Scientist: The target is a cysteine-rich CPCC domain-containing protein from Pseudomonadaceae: MFACPCCGYFSLSSSASYEICSVCFWEDDGVRDEHTVSGPNQATLATARQNLAEFGACDLASVDRVDRQARERYRAPEAPVD

The starting binder is an antibody Fv: VH: QVQLVQSGAEVKKPGSSVKVSCKASGGTFRSYEISWVRQAPGQGLEWMGGIFPIFGTANYAQKFQGRVTITADESTSTAYMELSSLRSEDTAVYYCARDESKKFALEFWGQGTLVTVSS VL: DIQMTQSPSSLSASVGDRVTITCRASQSIINLLNWYQQKPGKAPKLLIYAANKLQSGVPSRFSGSGSGTDFTLTISSLQPEDFATYYCQQIHGLVMTFGQGTKVEIK

A model of the two together, with the target as the first chain:
Amino acid sequence: MFACPCCGYFSLSSSASYEICSVCFWEDDGVRDEHTVSGPNQATLATARQNLAEFGACDLASVDRVDRQARERYRAPEAPVD
Amino acid sequence: QVQLVQSGAEVKKPGSSVKVSCKASGGTFRSYEISWVRQAPGQGLEWMGGIFPIFGTANYAQKFQGRVTITADESTSTAYMELSSLRSEDTAVYYCARDESKKFALEFWGQGTLVTVSS
Amino acid sequence: DIQMTQSPSSLSASVGDRVTITCRASQSIINLLNWYQQKPGKAPKLLIYAANKLQSGVPSRFSGSGSGTDFTLTISSLQPEDFATYYCQQIHGLVMTFGQGTKVEIK
């Protein structure tokens, strides 16, 4: 399993293959730079992560499509070391 | 390139059931919703329901709740729609359709399957 | 489910005319509203998604606008190949709803 670049959960079966993360609904098009606009998502990772923190999905259009139970199925992101 | 190929036309009697298949190729089957839309002769488009294969759960239009079952088989990249208790007003062309990006739209459509319900 | 009302139900126009079709939602929605074109005997074709974004391969004479409850499809200069029925479709939650359609006839 591969980490979603937006939420960090190991929810992706492959990397950069246009797979949608079930935790936050980000489409992994291979964008990794925080400020590069992702074509499929029409947003940067910076914006998507803010959205995730605010309302639980990478963008407003995706709020109803996230799988509320996905966090129970996938390995959580590692916390940053401060 | 994404293609959706549906099973062939069917003639059914009232009270029976029909199961239409939709085989997808050329995309990421599990990540995007497959919807079923029907169109009776001379009528408009009617969304019946859809499924995200990755979630394994289906959602239905209120009108069809209880009569329609939508499923997906990831191993064959095929979705199915089964409509039960058929009536003559269920005579229609049944389409499968899907998004292959985050447009939240029905970008790719199957060729349609005519289902005729007659005694 | 949200109700979608298209108007007009049909219209006749000449080649070169500006054509406007409207779609009204029964309650305010986010801009998950799409437009489709359908010709007789064919599957629908996506024209506009997210209210105003043009699908790849669709001529630029098609445009979408609106927000909230009122949405519009515009054909800036009608062409002979634009004879078709047009549908709006909204998405609210996990449910999709089509408008009843607008038939465009060309003289």
């Amino acid at each position: 399993m591969f980490a979603c670049p937006c939420c960090g959960y190991f929810s992706l079966s492959s990397s950069a293959s246009y797979e949608i993360c079930s935790v936050c609904f980000w489409e992994d098009d291979g964008v990794r730079d925080e400020h590069t606009v992702s074509g499929p998502n029409q947003a940067t990772l910076a914006t998507a992560r803010q959205n995730l923190a605010e309302f639980g999905a990478c963008d407003l259009a995706s709020v109803d499509r996230v799988d509320r139970q996905a966090r129970e199925r996938y390995r959580a992101p590692e916390a940053p070391v401060d | 390139q994404v293609q959706l190929v549906q099973s062939g036309a069917e003639v059914k009697k009232p009270g029976s059931s029909v199961k239409v298949s939709c085989k997808a190729s050329g995309g990421t089957f599990r990540s995007y919703e497959i919807s079923w839309v029907r169109q009776a002769p001379g009528q408009g488009l009617e969304w019946m329901g859809g499924i995200f294969p990755i979630f394994g759960t289906a959602n239905y239009a209120q009108k069809f709740q209880g009569r329609v079952t939508i499923t997906a088989d990831e191993s064959t990249s095929t979705a199915y729609m089964e409509l039960s208790s058929l009536r003559s007003e269920d005579t229609a062309v049944y389409y499968c359709a899907r998004d292959e990006s985050k447009k939240f739209a029905l970008e790719f459509w199957g060729q349609g399957t005519l289902v005729t319900v007659s005694s | 489910d949200i109700q979608m009302t298209q108007s007009p139900s049909s219209l006749s126009a000449s080649v070169g005319d500006r054509v406007t079709i409207t779609c009204r939602a029964s309650q305010s929605i986010i801009n998950l509203l799409n437009w489709y074109q359908q010709k007789p005997g064919k599957a629908p074709k996506l024209l506009i998604y997210a209210a105003n974004k043009l699908q790849s391969g669709v001529p630029s004479r098609f445009s979408g606008s609106g927000s909230g409850t009122d949405f519009t499809l515009t054909i800036s200069s009608l062409q002979p190949e634009d004879f078709a029925t047009y549908y709006c479709q909204q998405i609210h939650g996990l449910v999709m709803t089509f408008g009843q359609g607008t038939k465009v006839e060309i003289k």

Where do they meet?

Colleague: These structures and outcomes all come from computation, not laboratory measurement. Numbering runs sequentially along each chain. VH Phe52, Phe55 and Phe104 gather around target Phe25 and Arg65, and VH Lys102 forms a salt bridge with target Asp59. VH Arg30 pairs with target Glu19, VH Tyr32 lies against target Ile20, and VL Leu32 and Leu94 rest on target Ala61 and Arg65, respectively.

Scientist: Before I order VH tyrosine 32 to glycine with VH glutamate 33 to serine, does the pair hurt predicted binding?

Colleague: Yes, predicted binding suffers. VH Tyr32 hydrogen-bonds to target Glu27 and the Tyr18 backbone besides covering Ile20, while VH Glu33 grazes target Arg65. The variant has no reliable placement, perhaps because glycine cannot replace the ring's contacts, though either mutation could be responsible.

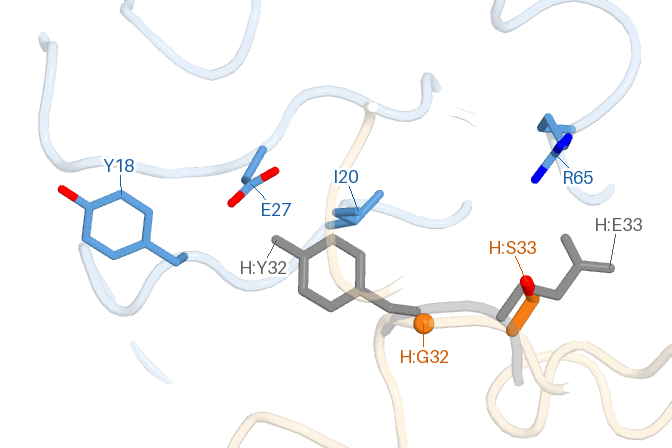
VH tyrosine 32 to glycine and glutamate 33 to serine near target Tyr18, Ile20, Glu27 and Arg65, with old side chains gray, new ones orange and target residues blue. Only one of the repeated predictions is pictured each time, with dashes for its possible hydrogen bonds; a bond that most other predictions lack is treated as absent in the text.

Scientist: Does modelled binding survive VH serine 31 to asparagine with VH tyrosine 32 to histidine?

Colleague: Yes, and it is predicted to improve, so this becomes the parent sequence. VH Ser31 only brushes target Glu19 and Ile20, whereas the longer asparagine settles against Glu19. Histidine gives up tyrosine's hydrogen bonds and just reaches target Ile20 and Glu27. Elsewhere, VL Lys53 gains a hydrogen bond to target Gln42, and VH Phe104 leaves target Ser62. The gains apparently outweigh the losses.

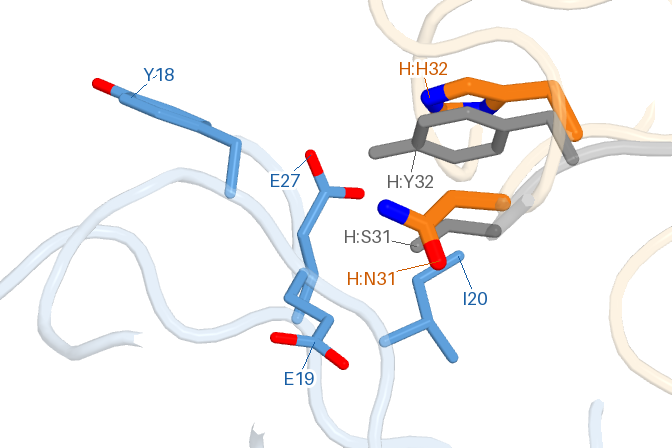
VH serine 31 to asparagine and tyrosine 32 to histidine, with target Tyr18, Glu19, Ile20 and Glu27.

Scientist: Is VL leucine 94 to alanine a neutral change?

Colleague: Yes, it is predicted to be about neutral, and the parent sequence stays. Leucine lies against target Asp64 and Arg65; alanine scarcely reaches Arg65, and the VL Gly93 backbone loses its hydrogen bond to that residue. Leucine's bulk seems dispensable here.

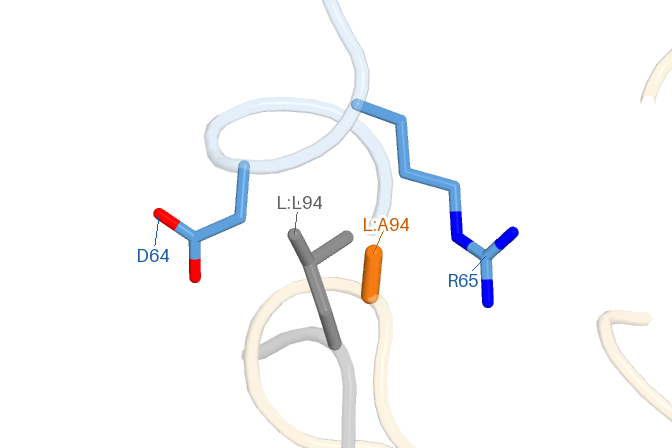
VL leucine 94 to alanine, with target Asp64 and Arg65.

Scientist: Does VL glycine 93 to serine make a stronger or weaker predicted binder?

Colleague: Stronger, as modelled, and it is carried forward. Both residues hydrogen-bond to target Arg65 through their backbone. Farther off, VH His32 gains a hydrogen bond to target Glu27, and VH Ile54 and Phe55 meet target Glu19 and Ile20, while VH Glu33 loses a salt bridge to target Arg65. Serine is less flexible than glycine and may steady the loop.

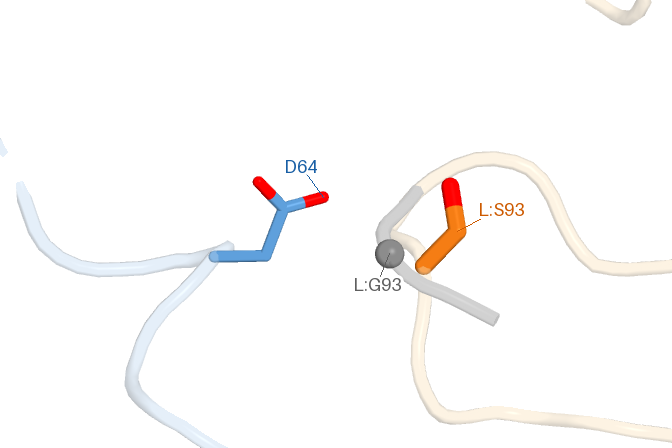
VL glycine 93 to serine, with target Asp64.

Scientist: How does VH lysine 103 to proline with VL leucine 32 to serine compare with the parent sequence?

Colleague: Its predicted affinity falls far short. VH Lys103 only skims target Gln42, and VL Leu32 covers target Ala61. The variant has no dependable pose. Proline may distort its loop, or serine may be too small and polar for that patch; this round cannot separate them.

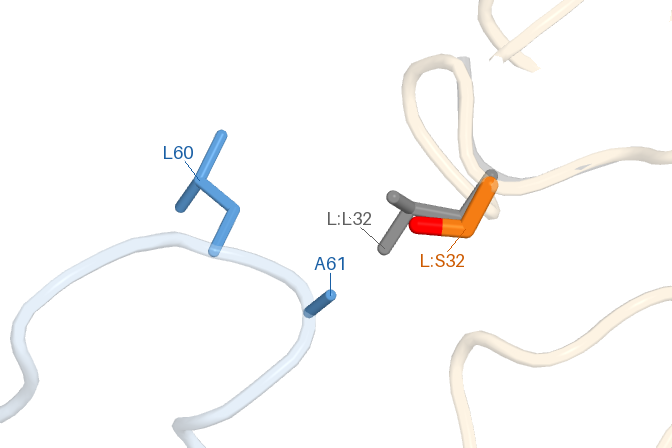
VL leucine 32 to serine, with the variant laid onto the earlier design's pose beside target Leu60 and Ala61.

Scientist: Classify VH lysine 103 to glycine with VH phenylalanine 104 to tyrosine as affinity-enhancing, affinity-reducing or neutral.

Colleague: Strongly affinity-reducing, by prediction. Glycine drops the faint contact with target Gln42. Tyrosine keeps the ring's packing against target Phe25, Ala61 and Arg65 and adds a hydrogen bond to Ser62. However, the hydrogen bonds from VH His32 to target Glu27 and from the VL Leu94 backbone to target Asp64 disappear, and VH Phe55 leaves target Ile20. A local gain can accompany losses across the interface.

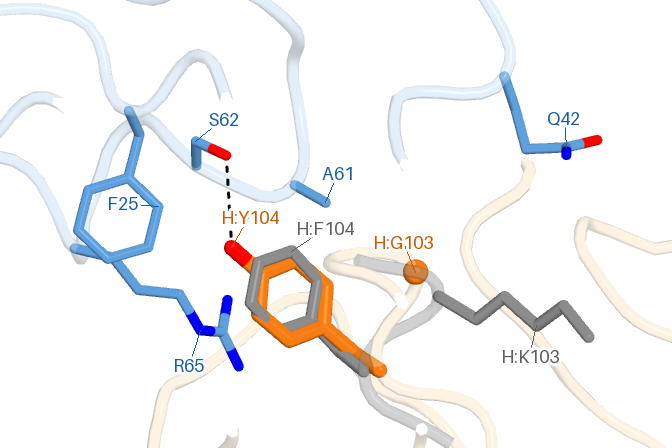
VH lysine 103 to glycine and phenylalanine 104 to tyrosine, with target Phe25, Gln42, Ala61, Ser62 and Arg65.

Scientist: Before I order VL isoleucine 30 to tryptophan with VL leucine 32 to glutamate, do they hurt predicted binding?

Colleague: Yes, predicted binding suffers badly. The original residues make nonpolar contacts with target Leu60 and Ala61, and the variant cannot be placed with confidence. Tryptophan may crowd this patch, and burying glutamate's charge there could be costly.

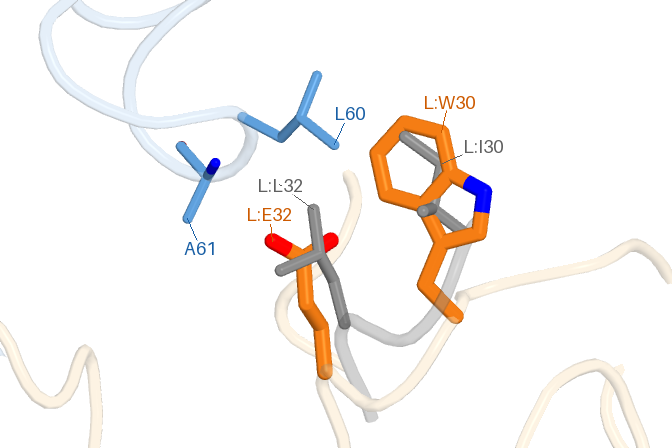
VL isoleucine 30 to tryptophan and leucine 32 to glutamate, with target Leu60 and Ala61.

Scientist: Does modelled binding survive VL leucine 32 to lysine intact?

Colleague: No, it is predicted to weaken sharply. Leucine's contact with target Ala61 gives way to an uncertain pose. This mutation stands alone, so the position itself matters, probably because alanine's methyl group suits a nonpolar partner better than a long, charged one.

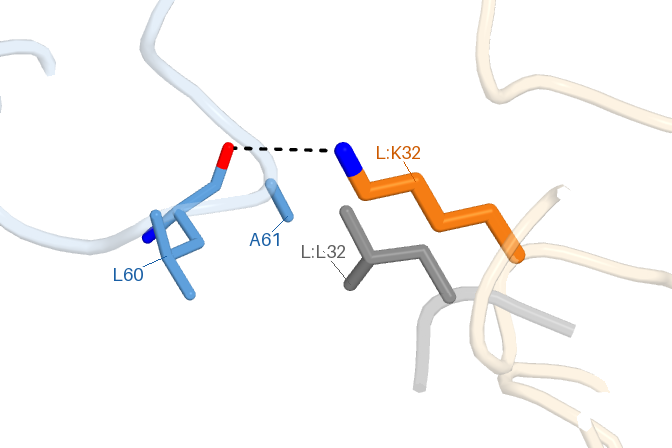
VL leucine 32 to lysine, with target Leu60 and Ala61.

Scientist: Is VH histidine 32 to leucine with VL leucine 32 to tyrosine neutral?

Colleague: No, it is predicted to be highly detrimental, and no trustworthy pose emerges. Leucine's side chain cannot reproduce the VH His32 hydrogen bond to target Glu27, and tyrosine may be too large beside target Ala61. Either could explain the drop.

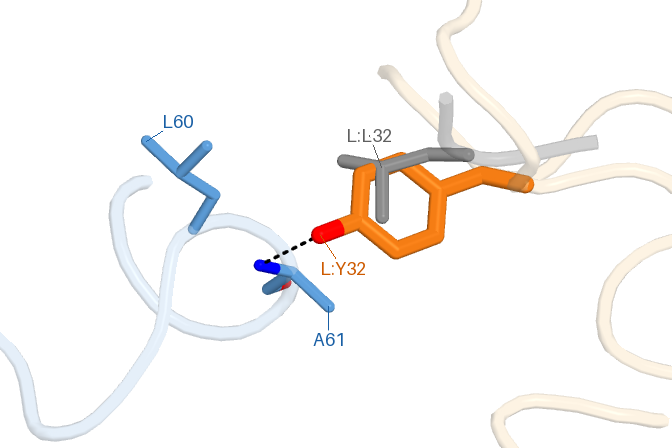
VL leucine 32 to tyrosine, with target Leu60 and Ala61.

Scientist: Is the variant with VL histidine 92 to tyrosine and VL valine 95 to arginine a stronger or weaker predicted binder?

Colleague: Stronger in the prediction, and both mutations join the parent sequence. Tyrosine, like histidine, only grazes target Asp64 and Arg65, and neither residue at VL 95 holds a steady target contact. VH Lys102 gains packing against target Asn41, but the contacts do not really explain the improvement.

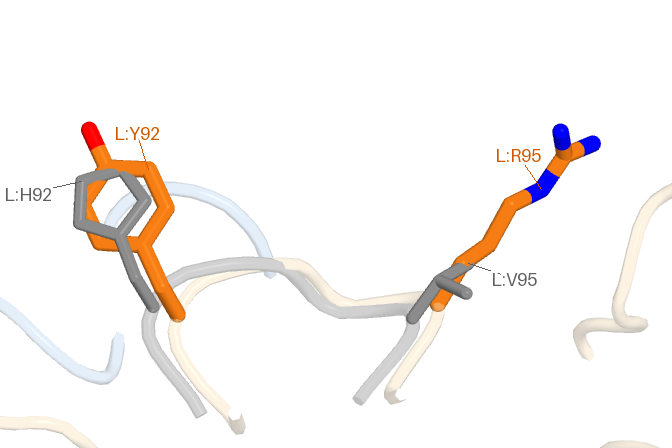
VL histidine 92 to tyrosine and valine 95 to arginine, with no target residue close enough to draw.

Scientist: Classify the expected effect on affinity of VH phenylalanine 104 to glutamate with VL methionine 96 to glutamine.

Colleague: It is expected to be strongly affinity-reducing. Glutamate stays against target Arg65 and forms a salt bridge with it, but abandons Phe25 and Ala61. VL 96 brushes target Arg65 either way, and the VH Lys102 backbone gains a hydrogen bond to target Glu27. These polar gains seem a poor exchange for aromatic packing.

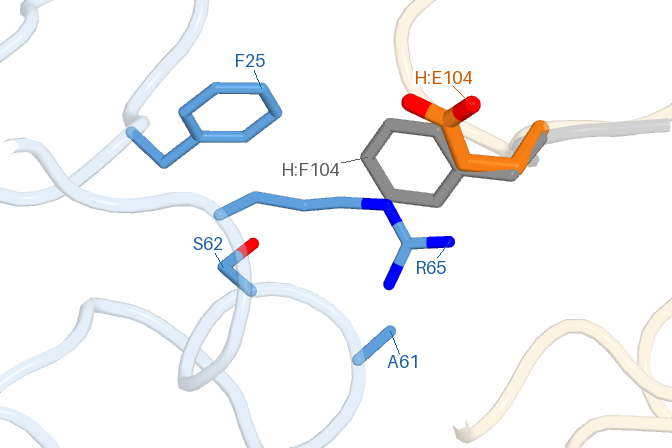
VH phenylalanine 104 to glutamate, with target Phe25, Ala61, Ser62 and Arg65.

Scientist: Before I order VL serine 93 to arginine with VL leucine 94 to alanine, do they hurt predicted binding?

Colleague: No, they are predicted to help, and both are kept. Arginine retains the backbone hydrogen bond to target Arg65 and now lies against Asp64. Alanine loses leucine's packing on target Asp64 but keeps the backbone hydrogen bond to it. Positive charge beside that aspartate may help, although alanine's earlier neutral result comes from a different parent sequence and cannot settle the credit.

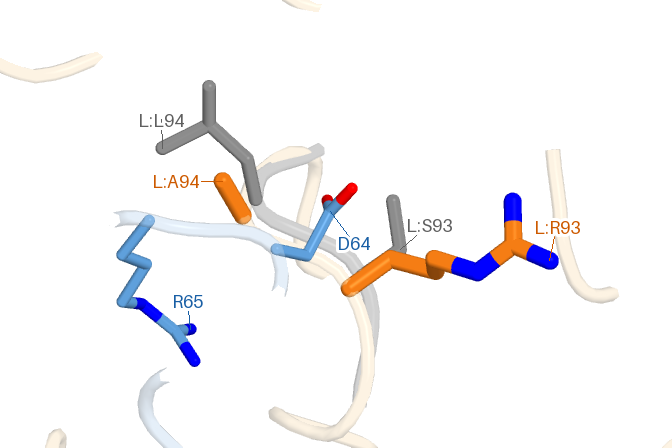
VL serine 93 to arginine and leucine 94 to alanine, with target Asp64 and Arg65.

Scientist: Does modelled binding survive VH serine 101 to aspartate with VL leucine 32 to glycine?

Colleague: No, it weakens in the prediction. Aspartate, like serine, only skims target Glu27 and Pro40, while glycine loses the contact with target Ala61. The missing packing, repulsion from target Glu27, or both may be responsible.

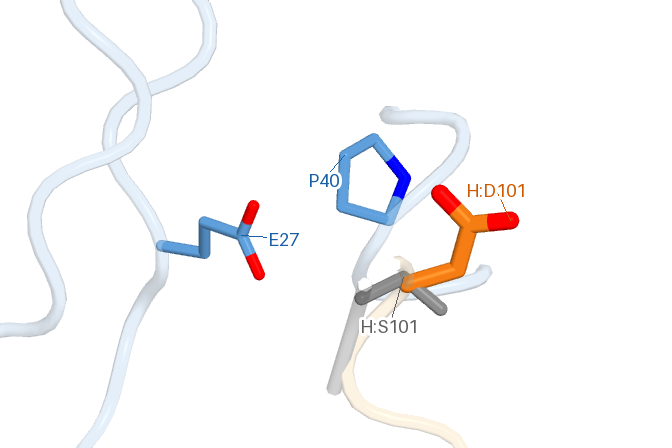
VH serine 101 to aspartate, with target Glu27 and Pro40.

Scientist: Is VH asparagine 31 to aspartate with VH phenylalanine 52 to serine neutral?

Colleague: No, the computed effect is very detrimental. Asparagine hydrogen-bonds to the backbone of target Ser17 and Tyr18, whereas aspartate merely brushes Tyr18, Glu19 and Ile20, possibly because it lacks the amide's donor group. Serine loses the ring's contact with target Phe25, and VH Phe55 comes off target Ile20.

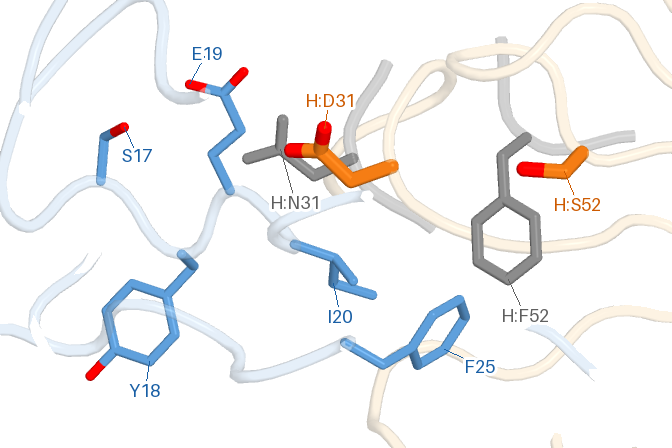
VH asparagine 31 to aspartate and phenylalanine 52 to serine, with target Ser17, Tyr18, Glu19, Ile20 and Phe25.

Scientist: Does VL isoleucine 91 to tryptophan give a stronger or weaker predicted binder?

Colleague: Much weaker, as modelled. Tryptophan keeps the backbone hydrogen bond to target Arg65 and adds packing against it. VL Tyr92 gains a backbone hydrogen bond to that arginine, but VL Arg93 loses its own, and VL Ile30 leaves target Leu60. The large ring may push the neighbouring loops out of position.

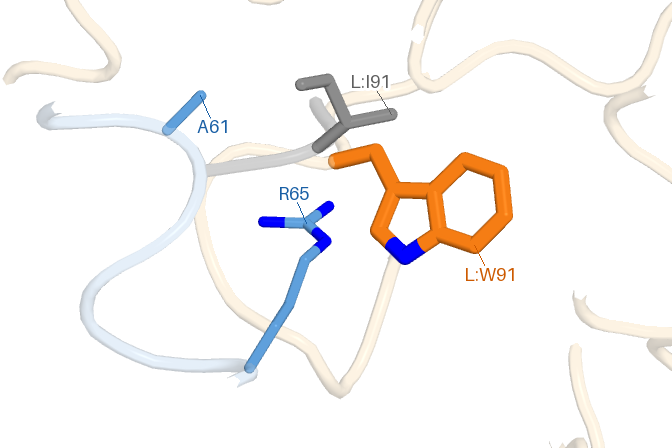
VL isoleucine 91 to tryptophan, with target Ala61 and Arg65.

Scientist: How does VH phenylalanine 104 to glycine with VL tyrosine 92 to arginine compare with the parent sequence?

Colleague: It falls far short in predicted affinity. Glycine forfeits the packing against target Phe25, Ala61 and Arg65, while VL 92 still only grazes target Asp64 and Arg65. VH Asn31 and His32 also lose hydrogen bonds to target Ser17 and Glu27, and VH Phe55 leaves target Ile20. The VH Phe104 ring may help seat the other loops.

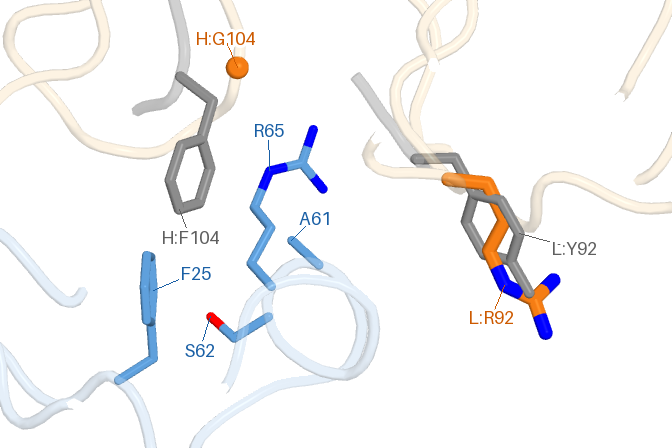
VH phenylalanine 104 to glycine and VL tyrosine 92 to arginine, with target Phe25, Ala61, Ser62 and Arg65.

Scientist: Classify the expected effect on affinity of VH phenylalanine 55 to leucine with VL arginine 93 to glycine.

Colleague: Affinity-reducing, by prediction. Phenylalanine spans target Ile20, Ser22 and Phe25, but leucine reaches only Phe25. Glycine keeps the backbone hydrogen bond to target Arg65 and loses the packing on Asp64, which VL Ala94 picks up. The smaller residues probably cover too little surface.

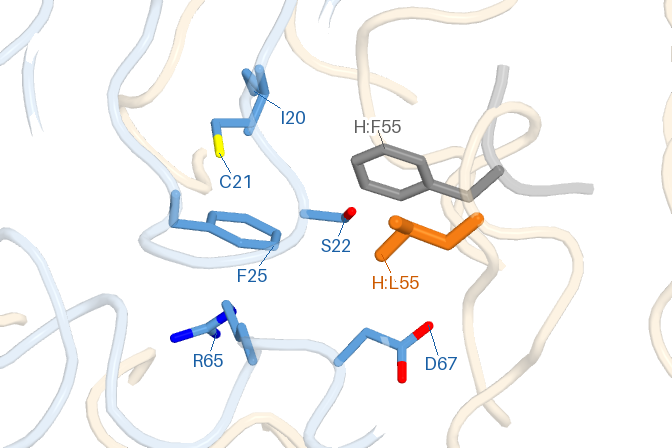
VH phenylalanine 55 to leucine, with target residues including Ile20, Ser22 and Phe25.

Scientist: Which design comes out best overall?

Colleague: The one combining VH Asn31 and His32 with VL Tyr92, Arg93, Ala94 and Arg95. It is predicted to bind far better than the start, with a confidently modelled interface. Its sequence is: VH: QVQLVQSGAEVKKPGSSVKVSCKASGGTFRNHEISWVRQAPGQGLEWMGGIFPIFGTANYAQKFQGRVTITADESTSTAYMELSSLRSEDTAVYYCARDESKKFALEFWGQGTLVTVSS VL: DIQMTQSPSSLSASVGDRVTITCRASQSIINLLNWYQQKPGKAPKLLIYAANKLQSGVPSRFSGSGSGTDFTLTISSLQPEDFATYYCQQIYRARMTFGQGTKVEIK

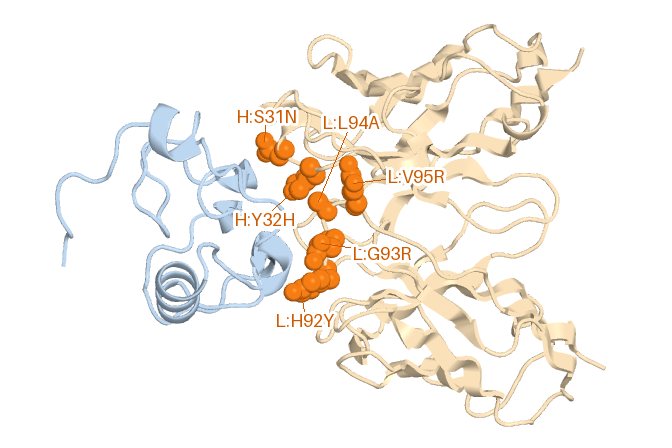
The whole final complex, with the target pale blue, the binder pale orange and side chains that differ from the start as orange spheres.

Scientist: What does this target want from a binder?

Colleague: The predictions favor phenylalanines at VH 52, 55 and 104 around target Phe25, and aliphatic side chains at VL 30 and 32 against target Leu60 and Ala61. They also favor hydrogen-bonding side chains at VH 31 and 32, facing the target's Ser17 and Tyr18 backbone and Glu27. VH Lys102 supplies a salt bridge to target Asp59, though no round tests it. VL 91, 93 and 94 hold target Asp64 and Arg65 largely through their backbone, with room for arginine at 93 and alanine at 94.

The clearest things to avoid are lysine at VL 32 and tryptophan at VL 91, each sharply unfavorable alone in the predictions. Paired mutations argue, less directly, against the other replacements tried at VL Leu32, against shrinking those phenylalanines, and against trading the packing of VH Phe104 for a salt bridge.